# Recognition of mycothiol acetyltransferase by a minibinder

A tryptophan on one of the target's helices presents its broad indole ring to the binding site, with a tyrosine one turn away and the edge of a β-sheet nearby. The target is mycothiol acetyltransferase from Actinomycetes, and its partner is a 64-residue minibinder. All structures and outcomes here are computed, not measured.

Target sequence: MATATVRPATDDDVDAIMGIQDRTWRTAYAGLLPEEAFASLTSDAARSHWTDAVHAGDGFHLLVALEGDEIVGFAAAARYAGAGDLSIAEVSALLVEPRWGRRGHGGRLLATAATALRAAGEQTGRVWVPEADAASRGFYARAGWEPDGAVRTLDTGTGTIREIRMAGTLDLRLVE

Starting binder: MSEISIIALVLAFYILWAIIFSVIKMRLTIKINGKDDDETEVTIDIEELIEEMEEMFYYNFFKR

Structure prediction before any mutation:
């Protein structure tokens, strides 16, 4: 019987991770990135990049979400490098295939990452979310996170992408 | 803002965007509101920091 799980990524997951980024980003950033940028997401260089991420040491958490045997999402999170004495972590990636987006995979990814980060002593999480992405903003709001006042704009030469930072406790009580 | 603080602000950006950095030029502007209504704004040409971002990523996660 197929079940929904989350686990650390392995080498065998790299192609799936690349594919999820490629498919989600071609939709999300249509008209904002040139085709050569999209094509790079499935290049040999991209494969080497994600393989390195799979083998990153303690403190870097690369997780995959599964529906049965199918990898349908991934997340990356680690302590914020600029935290100093503060207990701050950052979610650098959380992507779920759109057709699987209403099955709790995002929540399981975030909860699993938060548990690992709390075990390492972190208390606060941060994430950058495209301002135009109401679904992602709602997702993090339901986790109890809020905009913290930081904003950023990425100029790709082809277009601009505006993001807001959201922050909240890693003590997530609304998992599952 | 110090160089270390700037690199830390963009390090997580590296995870999803690293390969695209090698293909196109990108500029990132970050605005953070200060406590006394001061606004801190940093503009970063990503190609100028790629090596430092990569070095910091591997230093934090591969040297242990």

The tryptophan, target Trp25, meets Leu16, Trp17 and Ile20 of the binder's first helix. The binder's first strand pairs with target residues 151 to 155, and its second helix lies against target Phe60. Each step alters the baseline, the best binder so far, and is compared with it.

## Step 1: Ile19Pro and Lys31Arg

Ile19, in the first helix, rests against target Ser40, Ala45, Ala46 and His49, while Lys31, in the first strand, pairs its backbone with target Val151. With both changes, the binder is predicted to bind more strongly, and it becomes the baseline.

Pro19 gains a backbone hydrogen bond to target Ser40 and contact with target Leu41. Arg31 keeps the pairing, though near the like charge of target Arg162. A snug fit of the compact proline may explain the gain, but neither change is tested alone.

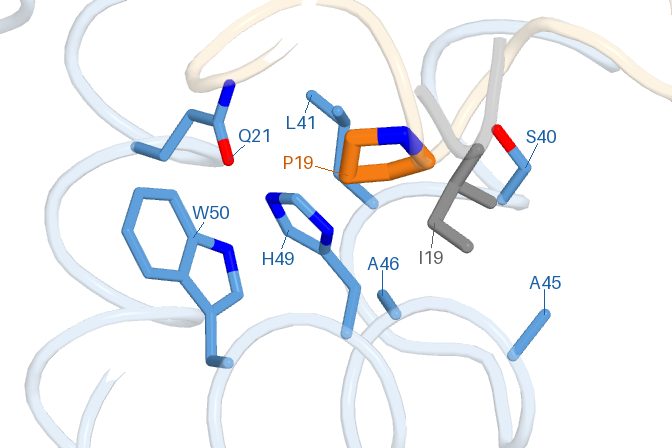
Ile19Pro, with the old side chain gray, the new one orange, and target residues including Ser40, Leu41 and His49 blue. Only one of the repeated predictions is pictured each time, with dashes for its possible hydrogen bonds; the text counts only contacts that most of the models share.

## Step 2: Ala12Lys, Phe13Trp, Thr29Gln and Phe61Glu

In the first helix, Ala12 grazes target Tyr80 and Glu90, and Phe13 meets target Arg152 and Leu154. Thr29 pairs with target Thr153. Phe61, in the second helix, bonds to the backbone of target Gly57 and covers target Phe60. The predicted effect on binding is a large decrease, and the baseline stands.

Lys12 finds new hydrogen bonds and Gln29 stays paired, but Trp13 makes only faint contact and Glu61 nothing lasting. Lost aromatic packing is a plausible cause.

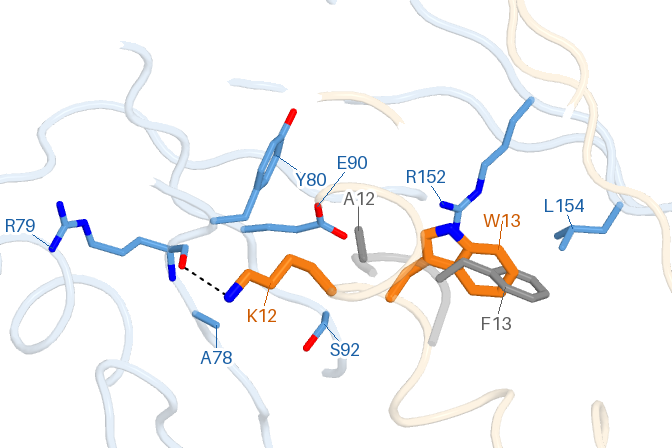
Phe13Trp and Ala12Lys with target Arg79, Tyr80, Ser92, Arg152 and Leu154.

## Step 3: Ile32Phe

Ile32, in the first strand, only brushes target Ala150. The change likely leaves complex formation about as favorable, and is not kept. Phe32 merely skims target Gly149 and Ala150, which suggests a peripheral position.

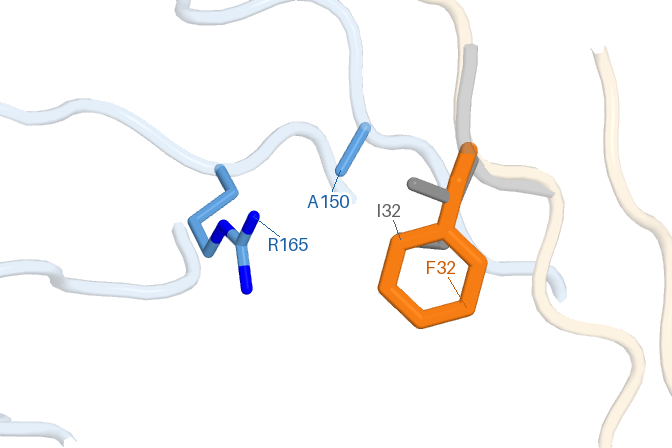
Ile32Phe with target Ala150 and Arg165.

## Step 4: Ala12Arg and Phe62Leu

Ala12 sits loosely by target Tyr80 and Glu90, and Phe62, in the second helix, lies on target Asp52, His55 and Ala56. So altered, the binder is expected to bind less strongly, and the pair is set aside.

Arg12 reaches target Tyr80 and Glu90 but approaches the positive target Arg165, and Leu62 loses target His55. Either repulsion or lost packing could be responsible.

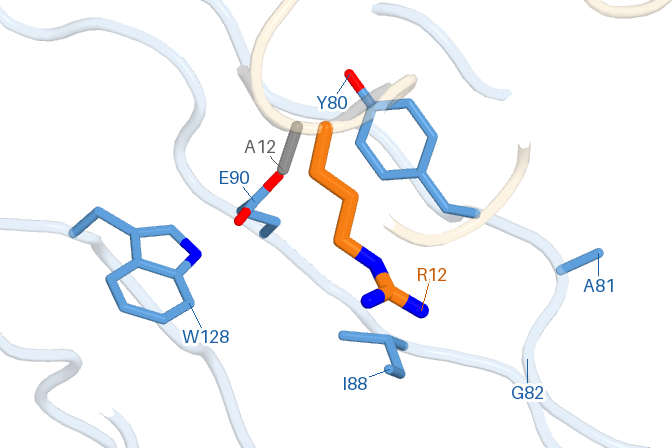
Ala12Arg with target Tyr80, Ile88, Glu90 and Trp128.

## Step 5: Pro19Trp

Pro19 nestles among target Ser40, Leu41, Ala46 and His49. Computed binding falls sharply, so proline stays. The variant has no reliable placement on the target, probably because an indole is too large for a space that accepts proline or isoleucine.

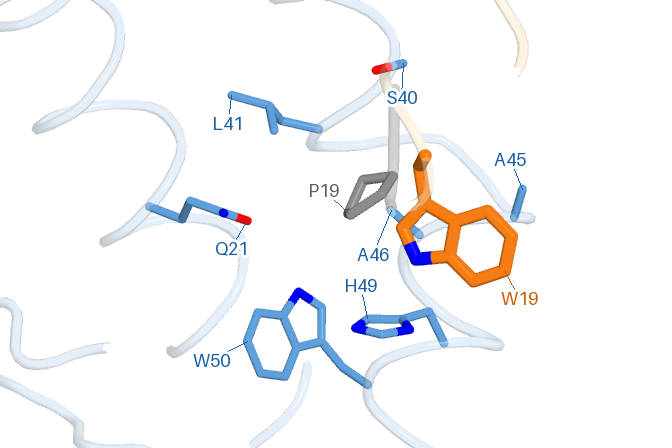
Pro19Trp with target Ser40, Leu41, Ala46 and His49.

## Step 6: Ala8Glu, Ile15Val, Val23Ala and Asn60Gln

Along the first helix, Ala8 grazes target Ile88, Ile15 contacts target Trp50, Phe60 and Ser92, and Val23 touches target Ser40. Asn60, in the second helix, lies lightly by target Ala81. Together the changes likely favor complex formation, and all are carried forward.

Glu8 meets target Gly82, Val15 gives up target Trp50, Ala23 touches target Glu36, and Gln60 hydrogen-bonds to the backbone of target Ala81. Longer polar groups and trimmed nonpolar ones may improve the fit, but their contributions cannot be separated.

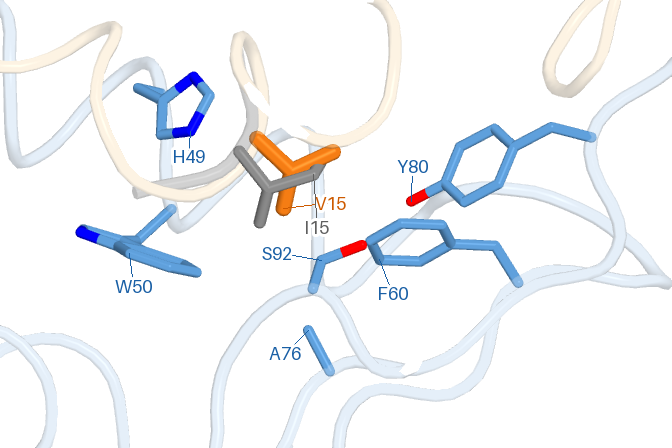
Ile15Val with target His49, Trp50, Phe60 and Ser92.

## Step 7: Ala12Arg

Ala12 now rests against target Tyr80 and Glu90. With arginine here, the binder is predicted to bind about as strongly, and alanine stays. Arg12 forms a salt bridge with target Glu90, while Phe13 loses target Arg152. That loss, or the cost of desolvating the charges, may cancel the benefit.

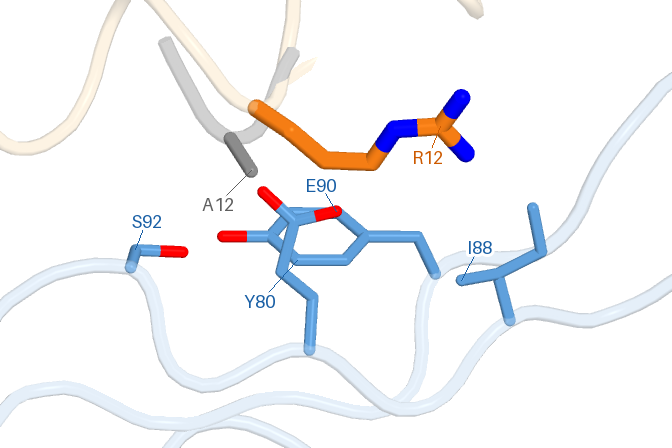
Ala12Arg with target Tyr80, Ile88, Glu90 and Ser92.

## Step 8: Ala12Ile, Trp17Phe, Ile30Trp and Phe57Leu

Ala12 adjoins target Tyr80 and Glu90, and Trp17 spans target Trp25, Tyr29, Leu33 and Leu154. The strand's Ile30 meets target Arg152, and the second helix's Phe57 meets target Phe60. The modelled result is a large loss of binding, and nothing is kept.

No dependable complex emerges, so contacts cannot identify the cause. Shrinking two aromatic side chains while adding bulk elsewhere may spoil the match in shape.

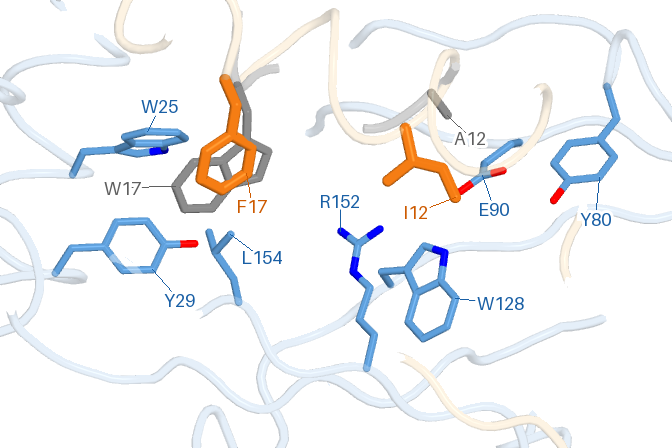
Trp17Phe and Ala12Ile with target Trp25, Tyr29, Tyr80 and Glu90.

## Step 9: Phe62Leu

Phe62 lies on target Asp52, His55 and Ala56. This change likely promotes complex formation, and it enters the baseline.

Leu62 keeps the same partners, so an aromatic ring appears unnecessary. Elsewhere, Glu8 gains a salt bridge with target Arg126, Ile7 reaches target Tyr80, and Leu11 moves onto target Ala78. The benefit may come from this resettling of the first helix.

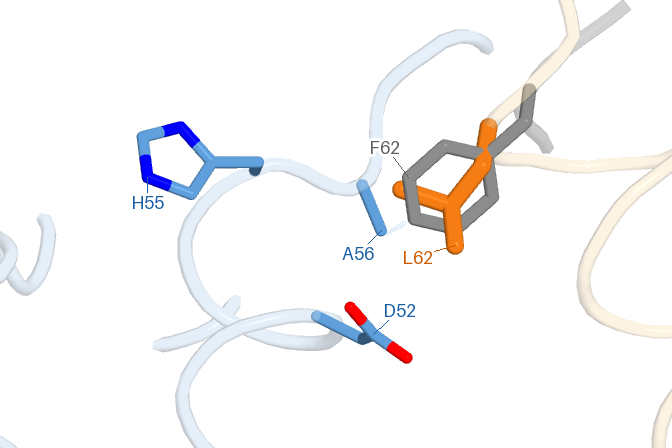
Phe62Leu with target Asp52, His55 and Ala56.

## Step 10: Ala12Arg and Ile50Ala

The backbone of Ala12 now hydrogen-bonds to target Arg152, whereas Ile50, in the second helix, has no persistent target contact. Predicted binding decreases, and the baseline is retained.

Arg12 lies against target Tyr80 and Glu90, but the backbone bond and the Glu8 salt bridge disappear. Ala50 remains off the interface. Arginine may unsettle its neighbors, though alanine could also weaken the binder's own fold.

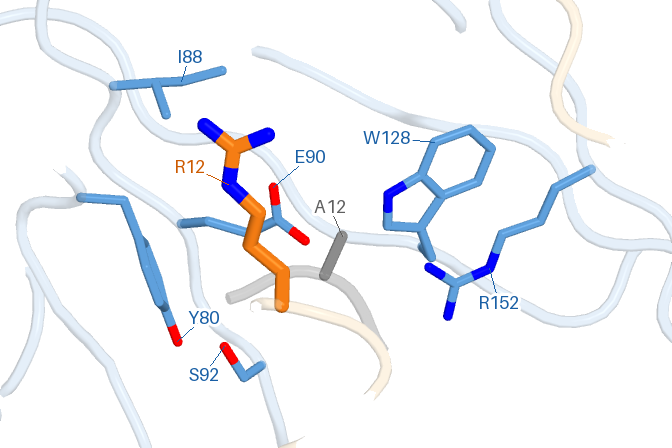
Ala12Arg with target Tyr80, Glu90 and Arg152.

## Step 11: Ala23Glu, Arg27Ser, Ile30Lys and Phe57Tyr

Ala23 touches target Glu36, Arg27 pairs with target Asp155, Ile30 rests on target Trp128 and Arg152, and Phe57 meets target Phe60. The set likely disfavors complex formation strongly, and is dropped.

No bound arrangement is predicted with confidence. Repulsion is one possible reason, since Glu23 would face a glutamate and Lys30 an arginine.

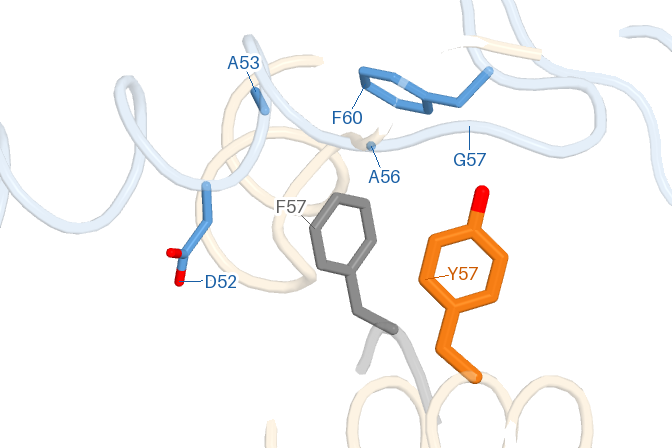
Phe57Tyr, laid onto the earlier design's pose, with target Asp52, Ala56 and Phe60.

## Step 12: Leu28Pro

Leu28, within the paired strand, lies against target Arg152 and Leu154. With proline here, the binder is expected to bind far less strongly, so leucine stays. The model finds no convincing complex. Proline lacks an amide hydrogen and restricts the backbone, so it probably distorts the strand as well as removing leucine's packing.

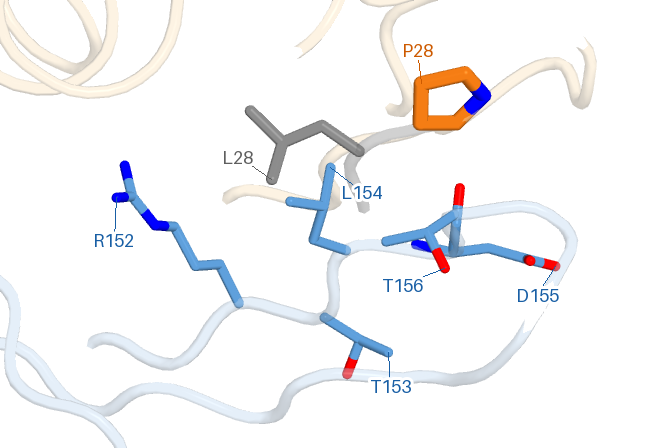
Leu28Pro, laid onto the earlier design's pose, with target Arg152 through Thr156.

## Step 13: Ala12Arg, Leu16Ala, Glu39Ile and Met56Glu

Ala12 bonds to target Arg152, and Leu16 fits against target Trp25 and Ala93. Glu39, in the second strand, and Met56, in the second helix, have no stable target partners. The computed effect is a steep decrease in binding, and the baseline holds.

The binder shifts, with Arg12 bonding to the backbone of target Ala56 and Asp58. Ala16 retains target Trp25 but loses target Ala93, and the Glu8 salt bridge breaks. Removing the leucine may help the helix slip.

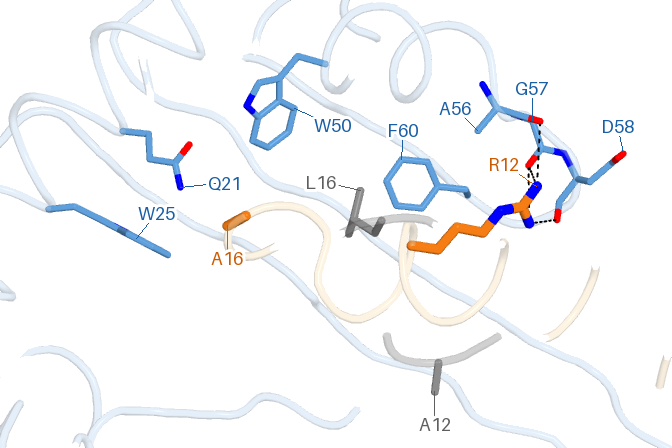
Ala12Arg and Leu16Ala, with the old binder laid onto the new pose, beside target Gln21, Trp25, Ala56 and Asp58.

## Step 14: Met26Ile and Arg27Lys

Met26, in the loop before the first strand, touches target Leu154, and Arg27 pairs with target Asp155. These changes likely leave complex formation essentially unaffected, and are not adopted. Ile26 makes lighter contact, apparently at little cost, and Lys27 preserves the pairing, as befits an interaction between backbones.

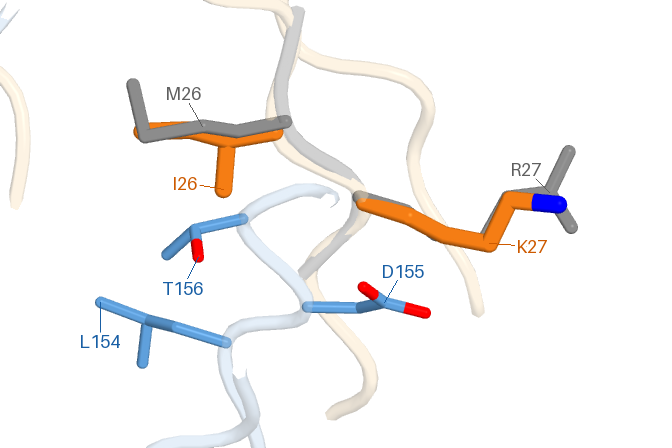
Arg27Lys and Met26Ile with target Leu154, Asp155 and Thr156.

## Step 15: Phe13Asn, Ile24Tyr, Arg31Leu and Gln60Pro

Phe13 contacts target Leu154, and the loop residue Ile24 meets target Pro34, Ala37 and Thr156. Arg31 pairs with target Val151, and Gln60 leans on target Tyr80. The altered binder is predicted to bind much more weakly, and is discarded.

Its placement is too uncertain to reveal new contacts. Lost nonpolar surface at 13, crowding at 24 and a proline within the second helix could each contribute.

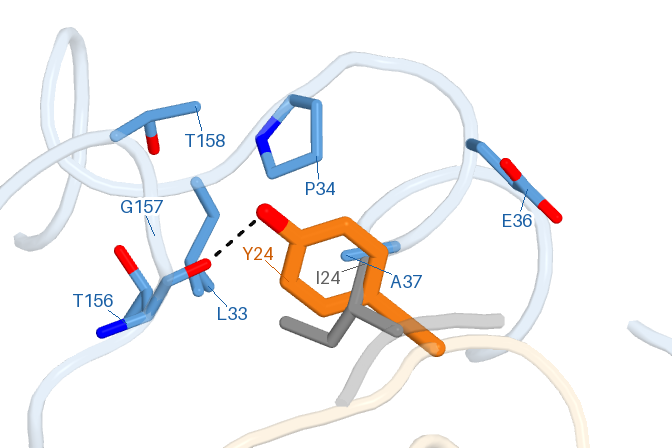
Ile24Tyr with target Pro34, Ala37 and Thr156.

## Step 16: Ala12Arg and Met26Ile

Ala12 holds its backbone bond to target Arg152, and Met26 touches target Leu154. Modelled binding declines, and the baseline remains.

Arg12 contacts target Tyr80, Ile88 and Glu90, while Ile26 only brushes target Leu154 and Asp155. As in step 10, Ile7 loses target Tyr80 and Glu8 its salt bridge. Since Met26Ile is tolerated in step 14, arginine is the likelier cause. It may displace contacts that the baseline of step 7, where it is neutral, does not yet have.

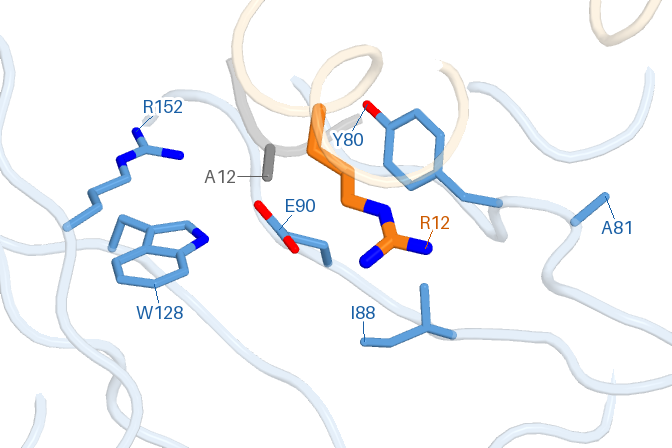
Ala12Arg with target Tyr80, Ile88, Glu90 and Arg152.

## The resulting binder

The best design comes from step 9 and carries Ala8Glu, Ile15Val, Ile19Pro, Val23Ala, Lys31Arg, Asn60Gln and Phe62Leu. It is predicted to bind far better than the starting binder, with a confidently modelled interface.

Final binder: MSEISIIELVLAFYVLWAPIFSAIKMRLTIRINGKDDDETEVTIDIEELIEEMEEMFYYQFLKR

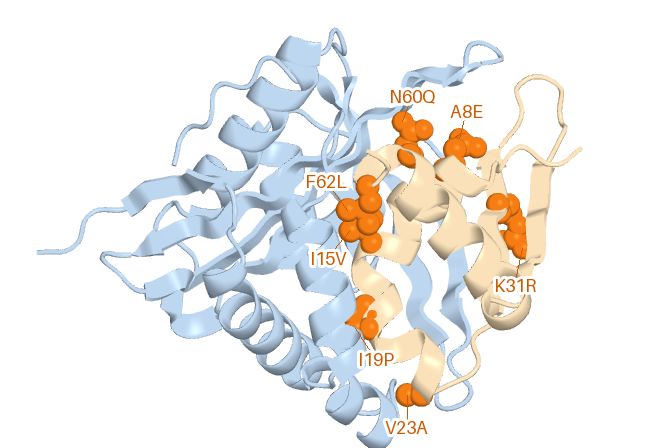
The whole final complex, with the target pale blue, the binder pale orange, and side chains that differ from the start as orange spheres.

## What the target wants

The predictions favor a largely nonpolar first helix, with Leu16 and Trp17 against target Trp25, Phe13 on target Leu154, and compact residues at 12, 15, 19 and 23. An acidic residue at 8 can reach target Arg126. They also favor a regular strand, paired through positions 27, 29 and 31, with aliphatic side chains at 28 and 30. In the second helix, Phe57 and Phe61 cover target Phe60, and leucine suits position 62.

The clearest things to avoid are tryptophan's bulk at 19 and proline at 28, each tested alone. Arginine at 12 brings no predicted gain, even with a salt bridge. With less certainty, because the changes come in groups, the predictions also discourage shrinking residues 16 and 17, making 13 or 61 polar, and placing an acid at 23 or a base at 30 opposite the target's like charges.